Designing a minibinder against ribosomal protein uS11

The starting design is a helical minibinder of 66 residues that lays its third and fourth helices across the strands of its target, small ribosomal subunit protein uS11. Every structure and outcome here is a computed prediction, and none comes from a laboratory measurement.

Target sequence: MAKTNNAKTVSTSEKKRKQKKFNIQKAQAHIHASFNNTIITITNEKGEAITWSSGGALGYKGSKKSTPFVAQQAAASCAKILKDYGVQEISIFVKGLGPGREAAIRGIQGTGLAVLSIKDVTSAPHNGCRAPRAPRK

Starting binder sequence: GSEYEEKFEELLEELESYKDNPAELENLIDSGEYEEKVQAIMAGMDGETAVEMIEKLDNYIEVLQQ

Predicted starting complex, target first:
């Protein structure tokens, strides 16, 4: 079957096996934009995490990790990975009000992928005194 | 509780062990080891939970770097 010694090919069948190029046609981008960092996680349709990027993963440190420029770079990194996976459509979920929020969203939008939706999923209120008690029956 | 929560706590403890060695913490991050450890925990995790975990980890790193 494998006439070549595929065991030593680290790229491992980059052309023979398609696992390095997954057939993921729809993905989700989860953006968390805090004051100190912008984090982007890529998932499949099931919501299972595939890869991620952040200002820190790009080598930026401290408050620079949250700048709009770095957020755009993180988004571009994820976009390249998305294209390598063959993704055609993406849904964006954004959380947080950090300075990289819009830059990350625009970075994903500028990739040429079809953006199906952009939803703000910022977590529960953080006003301190407010309890998350739903109305009772 | 869950499997990934246990690994998450273990990673938090590992990060805390670097509080007296900021250069080693920076090396962990710059080398890609941190990214690999996070990737290993998040495999199979739902994306919303994975993002929250990564955010907590990155916030913890920010505290350690201050």
């Amino acid at each position: 079957m494998a006439k070549t010694n595929n065991a030593k090919t680290v790229s491992t069948s980059e052309k023979k096996r398609k696992q390095k190029k997954f057939n993921i046609q729809k993905a989700q981008a989860h953006i968390h934009a805090s004051f100190n960092n912008t984090i982007i996680t890529i998932t499949n349709e099931k919501g299972e995490a595939i890869t991620w990027s952040s200002g820190g993963a790009l080598g930026y440190k401290g408050s620079k990790k949250s700048t709009p420029f770095v957020a755009q770079q993180a988004a571009a990194s994820c976009a390249k990975i998305l294209k390598d996976y063959g993704v055609q459509e993406i849904s964006i979920f954004v959380k947080g009000l950090g300075p990289g929020r819009e830059a990350a969203i625009r970075g994903i939008q500028g990739t040429g992928l079809a953006v199906l939706s952009i939803k703000d999923v910022t977590s529960a209120p953080h006003n301190g005194c407010r309890a998350p008690r739903a109305p009772r029956k | 509780g869950s499997e990934y929560e246990e690994k998450f706590e273990e990673l938090l403890e590992e990060l805390e062990s670097y509080k007296d060695n900021p250069a080693e913490l920076e090396n962990l991050i710059d080398s890609g080891e941190y990214e690999e450890k996070v990737q290993a925990i998040m495999a199979g995790m739902d994306g919303e939970t994975a993002v929250e975990m990564i955010e907590k980890l990155d916030n913890y790193i920010e505290v350690l770097q201050q």

Binder residues Y34, E35, V38, M42 and I54 gather around target W52. Along helix 4, binder V51 and E55 meet target H32, and binder D58 hydrogen bonds to target N37. Near the turn between these helices, binder M45 and G47 pair their backbones with target A49 and G47, respectively, while binder E26 in helix 2 forms a salt bridge with target K61. All replacements below are in the binder.

The first mutant, V to I at position 38, scores level with the starting design and is not kept. Either side chain rests against target W52 from helix 3. The extra methylene appears to fit, but it finds no new partner.

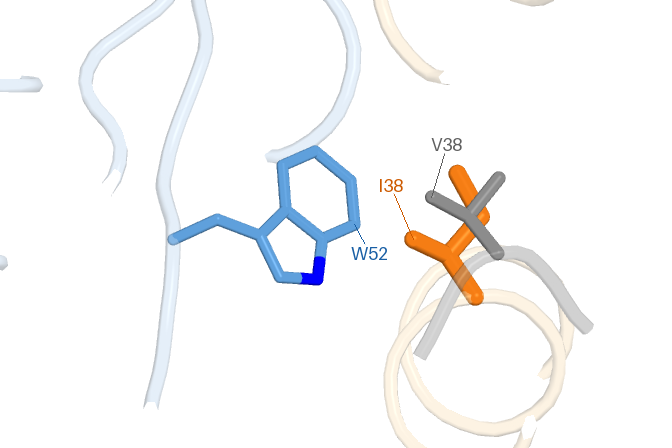
V to I at position 38 beside target W52, with the old side chain gray, the new one orange and the target blue. Dashes in these pictures mark polar contacts in a single prediction; the discussion ignores those that don't recur across predictions.

Combining M to Q at position 45, E to L at position 48, A to L at position 50 and E to M at position 55 gives a mutant that scores below the start and is dropped. Its placement on the target is uncertain. Methionine cannot reproduce the hydrogen bond from binder E55 to target H32, and leucine may be crowded where binder A50 brushes target T41 and A49, but no single replacement can be blamed.

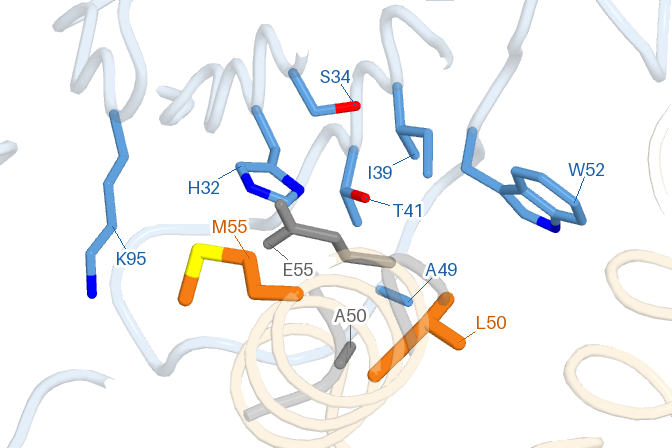
E to M at position 55 and A to L at position 50, with target residues including H32, I39, T41 and A49.

With E to Y at position 35 and D to F at position 58, the binder scores below the start, and neither replacement stays. Originally, binder E35 lies against target W52 and binder D58 bonds to target N37. The mutant has no reliable predicted arrangement. Phenylalanine cannot make that hydrogen bond, though either new ring could be the problem.

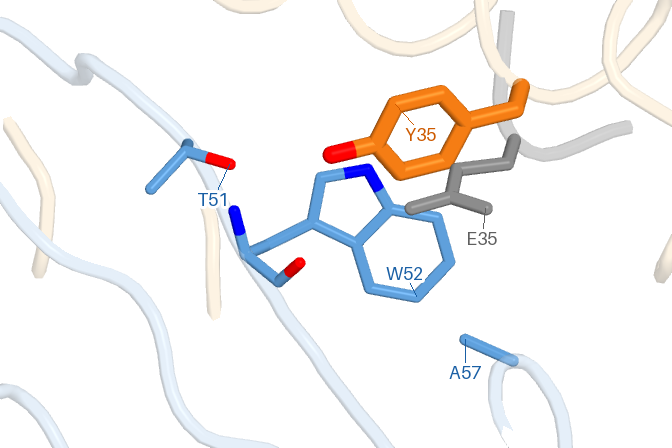
E to Y at position 35, laid onto the earlier design's pose, with target T51, W52 and A57.

D to N at position 46 scores about the same as the start and is set aside. In the loop before helix 4, the aspartate only grazes target G47 and E48, and the asparagine grazes just the former. The negative charge seems to matter little here.

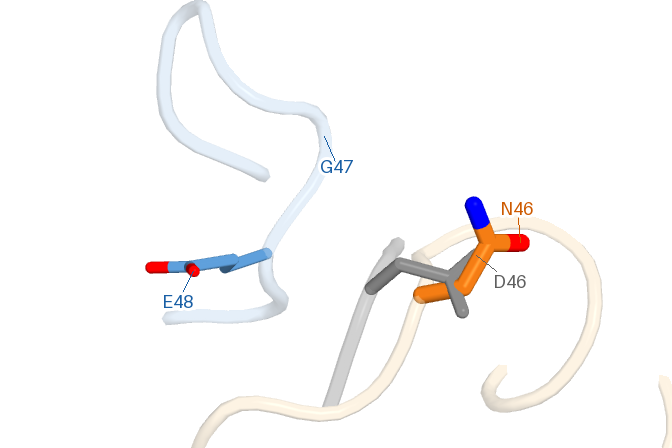
D to N at position 46 near target G47 and E48.

A to S at position 40 scores on a par with the start, so alanine remains. Although it belongs to helix 3, this position makes no lasting contact with the target in either form, leaving the added hydroxyl without a partner across the interface.

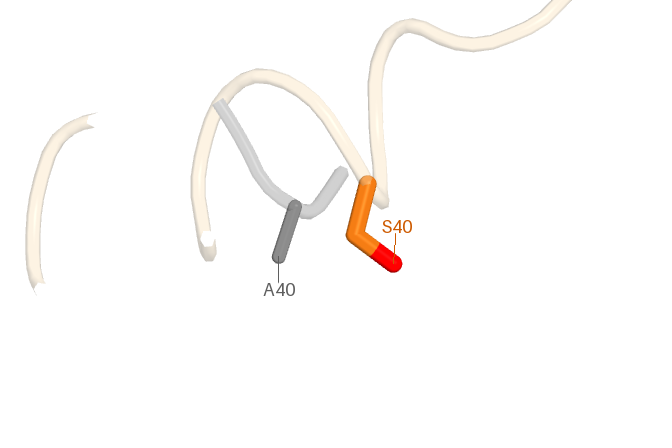
A to S at position 40, with no target residue close enough to draw.

The mutant carrying Q to D at position 39 and I to F at position 54 scores below the start and is discarded. It cannot be placed with confidence. In the start, binder Q39 hydrogen bonds to the backbone of target I50, and binder I54 nestles against target I39 and W52. Aspartate is shorter than glutamine and lacks its hydrogen bond donor, while phenylalanine may be too bulky. Either could account for the result.

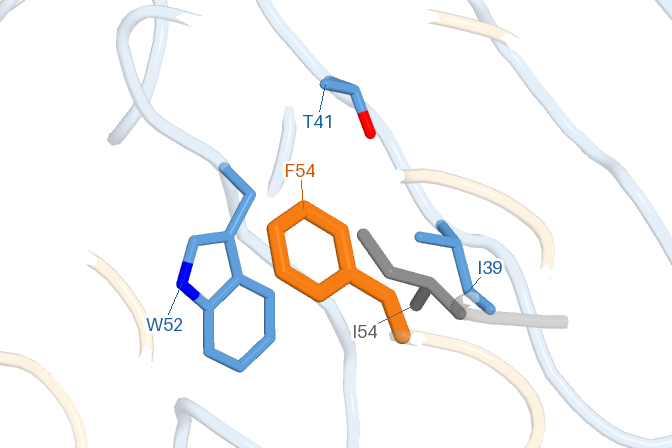
I to F at position 54 with target I39, T41 and W52.

G to A at position 47 scores above the start and becomes the best design so far. At the beginning of helix 4, glycine offers a backbone hydrogen bond to target G47, whereas alanine sets a methyl group against target H30. Binder Q65 also gains contact with target K61. The methyl probably fills a small gap, and alanine's preference for helices may help too.

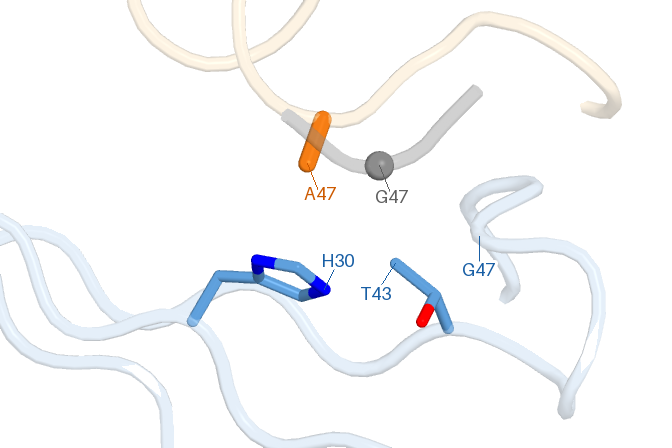
G to A at position 47 with target H30, T43 and G47.

Together, M to I at position 42 and A to L at position 43 score above the best design so far, and both carry forward. Isoleucine keeps methionine's contacts with target A49 and W52 but gives up target T51. In the adjoining loop, alanine only skims target A49, while leucine reaches target I50. A broader hydrophobic patch is a plausible explanation, though the two contributions cannot be separated.

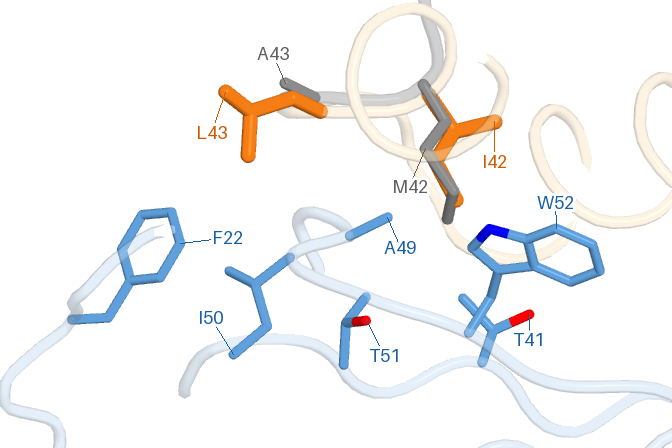
M to I at position 42 and A to L at position 43, with target residues including A49, I50, T51 and W52.

V to K at position 38 scores far below the best design so far, and valine stays. The valine sits against target W52, whereas the lysine mutant has no dependable placement. Since isoleucine is tolerated here, the likely trouble is a long, charged side chain in a nonpolar cluster, where it would shed water without finding a compensating partner.

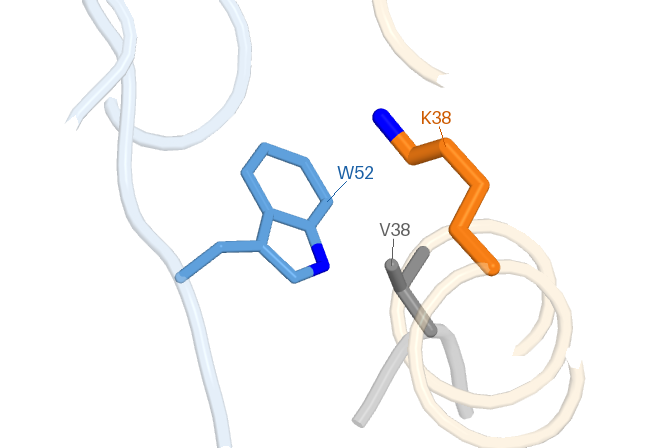
V to K at position 38 beside target W52.

The next mutant, K to E at position 56, scores even with the best design so far and is not adopted. Neither residue at this helix 4 position engages the target consistently, which probably explains why a full charge reversal has so little effect.

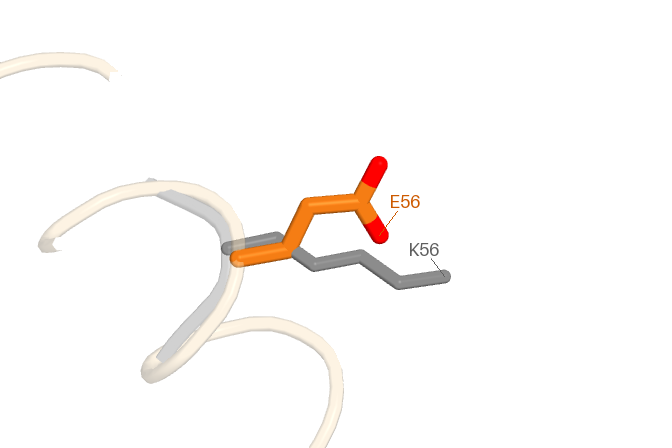
K to E at position 56, with no target residue near enough to show.

E to D at position 36 scores much like the best design so far, and glutamate is retained. The replacement shortens a helix 3 side chain while preserving its charge, and neither version holds a stable contact with the target.

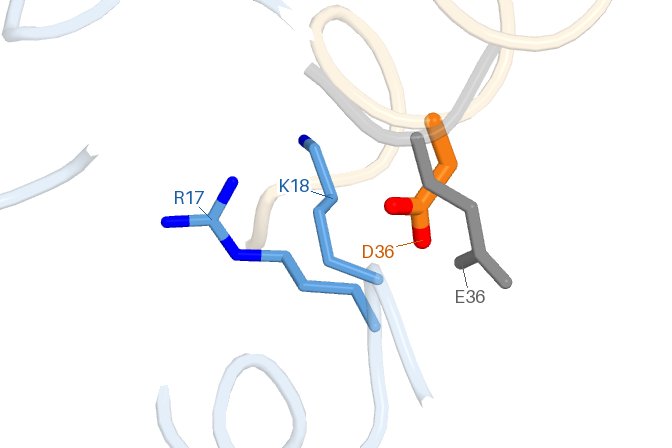
E to D at position 36 with target R17 and K18.

With I to K at position 42, the mutant scores far below the best design so far and is rejected. Isoleucine covers target A49 and W52, but lysine settles against nothing on the target. The damage spreads: binder Y34 loses its contact with target W52, binder E35 its backbone hydrogen bond to that residue, and binder L43 its contact with target I50. A charge here appears to unseat the surrounding hydrophobic patch.

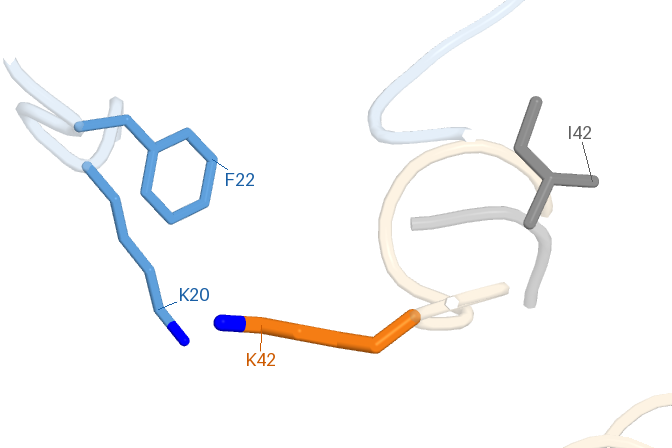
I to K at position 42, with the old binder laid onto the new pose, near target K20 and F22.

S to Q at position 31, E to L at position 36, I to V at position 54 and N to Y at position 59 jointly score level with the best design so far, and none is kept. Binder Q31 and L36 acquire only a glancing approach to target K16, and position 59 has no regular partner before or after. Valine preserves isoleucine's contacts with target I39 and W52, suggesting that position 54 accepts a smaller branched side chain.

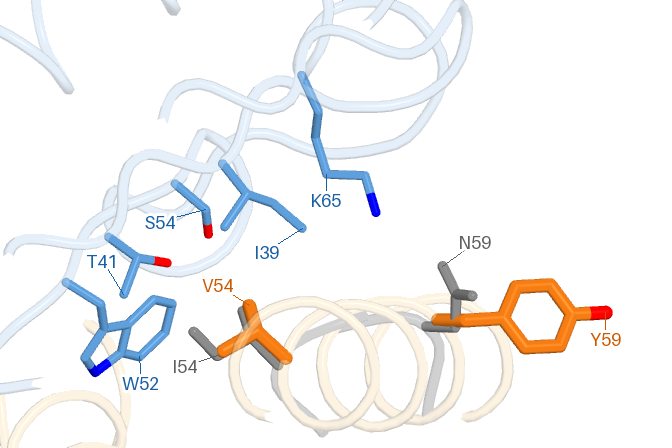
I to V at position 54 and N to Y at position 59, with target I39, T41, W52, S54 and K65.

E to H at position 35 scores above the best design so far and takes its place. Glutamate already leans on target W52 and bonds to it through the binder backbone. Histidine keeps both interactions and adds a hydrogen bond to the backbone of target W52, though contact with target A57 lapses. Binder Q39 meanwhile switches its hydrogen bond from the backbone of target I50 to target T51. The imidazole ring may suit this strand because it offers both a flat face and polar nitrogens.

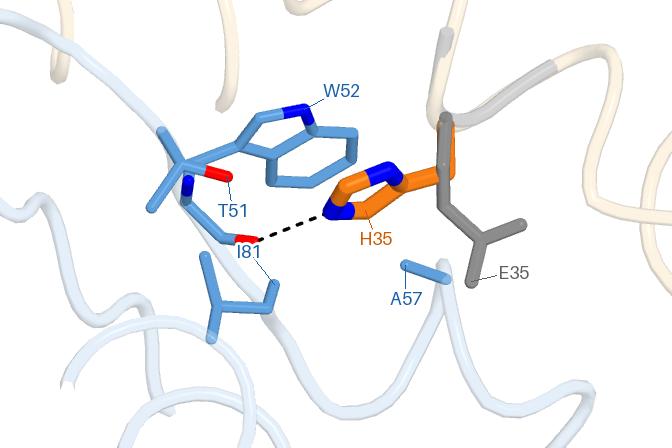
E to H at position 35 with target T51, W52, A57 and I81.

Pairing N to D at position 27 with A to P at position 47 yields a mutant that scores about even with the best design so far and is left behind. Position 27, in helix 2, has no persistent target partner. Proline keeps alanine's contact with target H30 and adds target T43, but it has no backbone NH, and the hydrogen bond with target G47 disappears. Gain and loss may cancel.

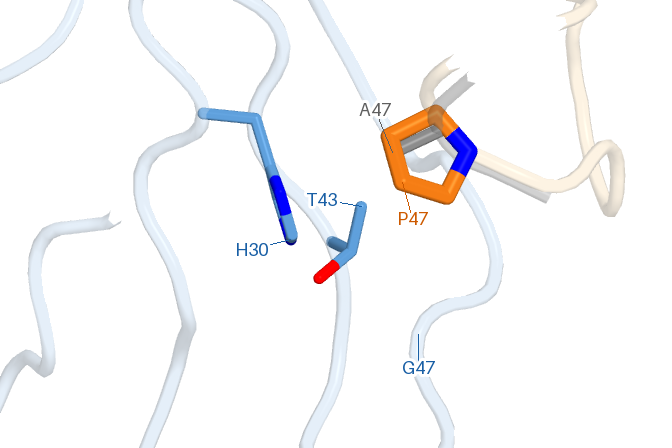
A to P at position 47 with target H30, T43 and G47.

D to N at position 58 scores below the best design so far, so aspartate stays. By now the aspartate hydrogen bonds to target N37 and S54, while asparagine only hovers near them and their neighbors. Binder Y34 also loses target A57, and binder E62 loses its bond to the backbone of target G62, although binder Q39 regains the backbone of target I50. The two side chains are nearly the same size, which points to the carboxylate as the important feature.

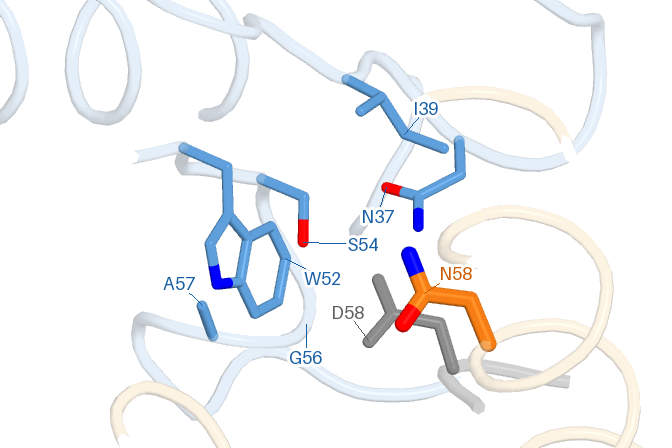
D to N at position 58 with target residues including N37, I39, W52 and S54.

E to L at position 26 with D to N at position 46 scores on a par with the best design so far, and neither is taken up. Leucine forfeits the salt bridge with target K61, while position 46 still just brushes target G47. Elsewhere, binder Q39 gains hydrogen bonds to target Y85 and the backbone of target I50, and binder A47 loses its backbone bond. The salt bridge seems dispensable, at least in this combination.

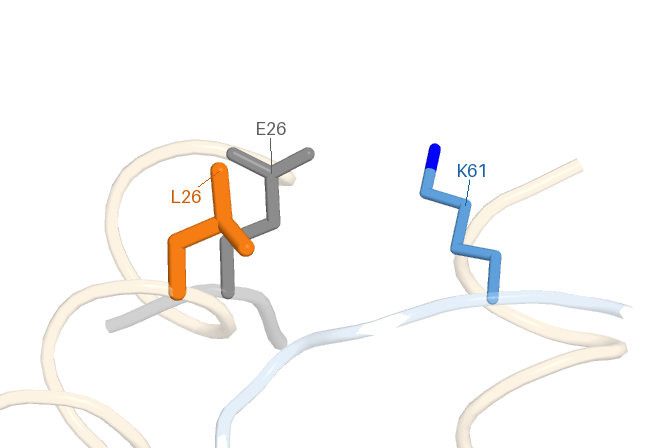
E to L at position 26 beside target K61.

A mutant with V to T at position 51 and E to D at position 62 scores above the best design so far, and both replacements are kept. Threonine, shaped much like valine, retains target H32, adds contact with target I39 and hydrogen bonds to target T41. Farther along helix 4, aspartate preserves glutamate's bond to the backbone of target G62 and its salt bridge with target K65. The new contacts belong to threonine, but the shorter acid may also contribute.

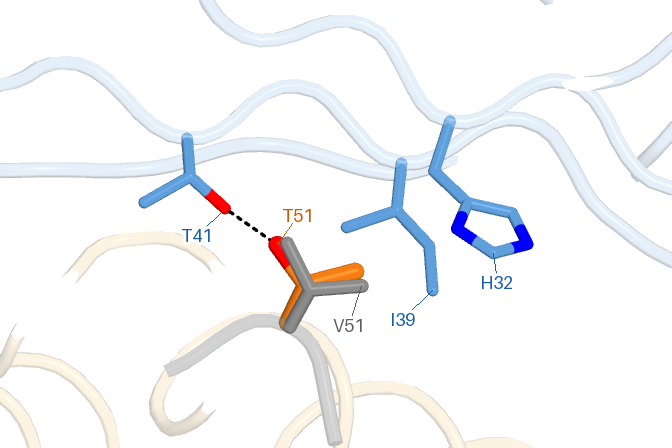
V to T at position 51 with target H32, I39 and T41.

L to M at position 12, E to Q at position 26, I to V at position 29 and N to D at position 59 together score above the best design so far, and all are adopted. Position 12, in helix 1, remains out of contact. In helix 2, glutamine trades the salt bridge with target K61 for a hydrogen bond to the backbone of target G59, and valine settles onto target A57, which isoleucine only grazes. Binder D59 turns a faint approach to target K65 into a salt bridge, and binder D58 gains contact with target G56. Closer fit and charge pairing may both help, but no replacement is tested alone.

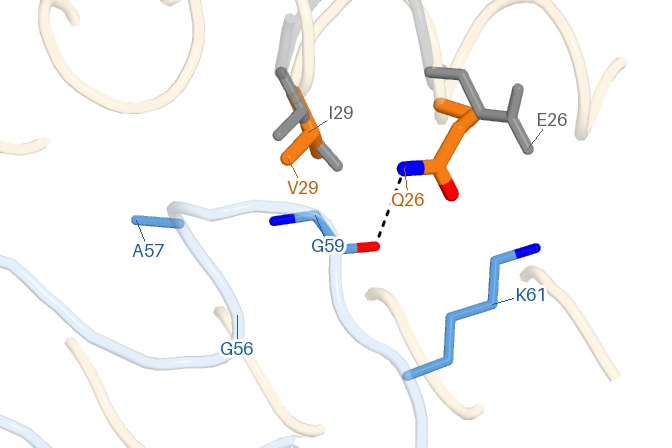
I to V at position 29 and E to Q at position 26, with target G56, A57, G59 and K61.

This mutant is the overall best. It scores far above the start, and its interface is predicted with confidence. The binder's accumulated replacements are M12, Q26, V29, H35, I42, L43, A47, T51, D59 and D62.

Final binder sequence: GSEYEEKFEELMEELESYKDNPAELQNLVDSGEYHEKVQAIILGMDAETATEMIEKLDDYIDVLQQ

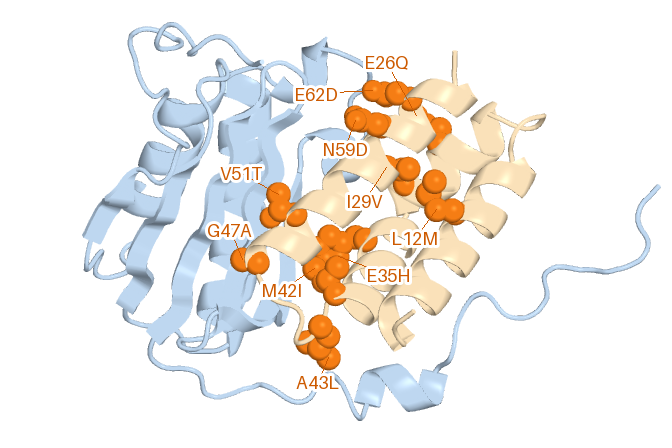
The whole final complex, with the target pale blue, the binder pale orange and side chains that differ from the start as orange spheres.

The predictions favor a binder that surrounds target W52 with hydrophobic side chains: an aromatic ring at binder position 34 and branched aliphatic residues at 38, 42 and 54, with leucine at 43 extending the patch to target I50. Histidine at binder position 35 adds hydrogen bonding along that strand, and alanine at 47 covers target H30 while leaving its own backbone free to bond.

Around this core, the favored chemistry is more polar. Aspartate at binder position 58 serves target N37 and S54. With less certainty, because they arrive in combinations, the predictions also favor threonine at binder position 51 for target T41, acids at binder positions 59 and 62 for target K65, and binder Q26 and V29 beside target G59 and A57.

The clearest things to avoid are lysine at binder position 38 or 42 and loss of the carboxylate at 58. Phenylalanine at 54 or 58 is suspect, though each appears only alongside another replacement. Changes at binder positions 36, 40, 46 and 56, which hardly engage the target, are predicted to make little difference.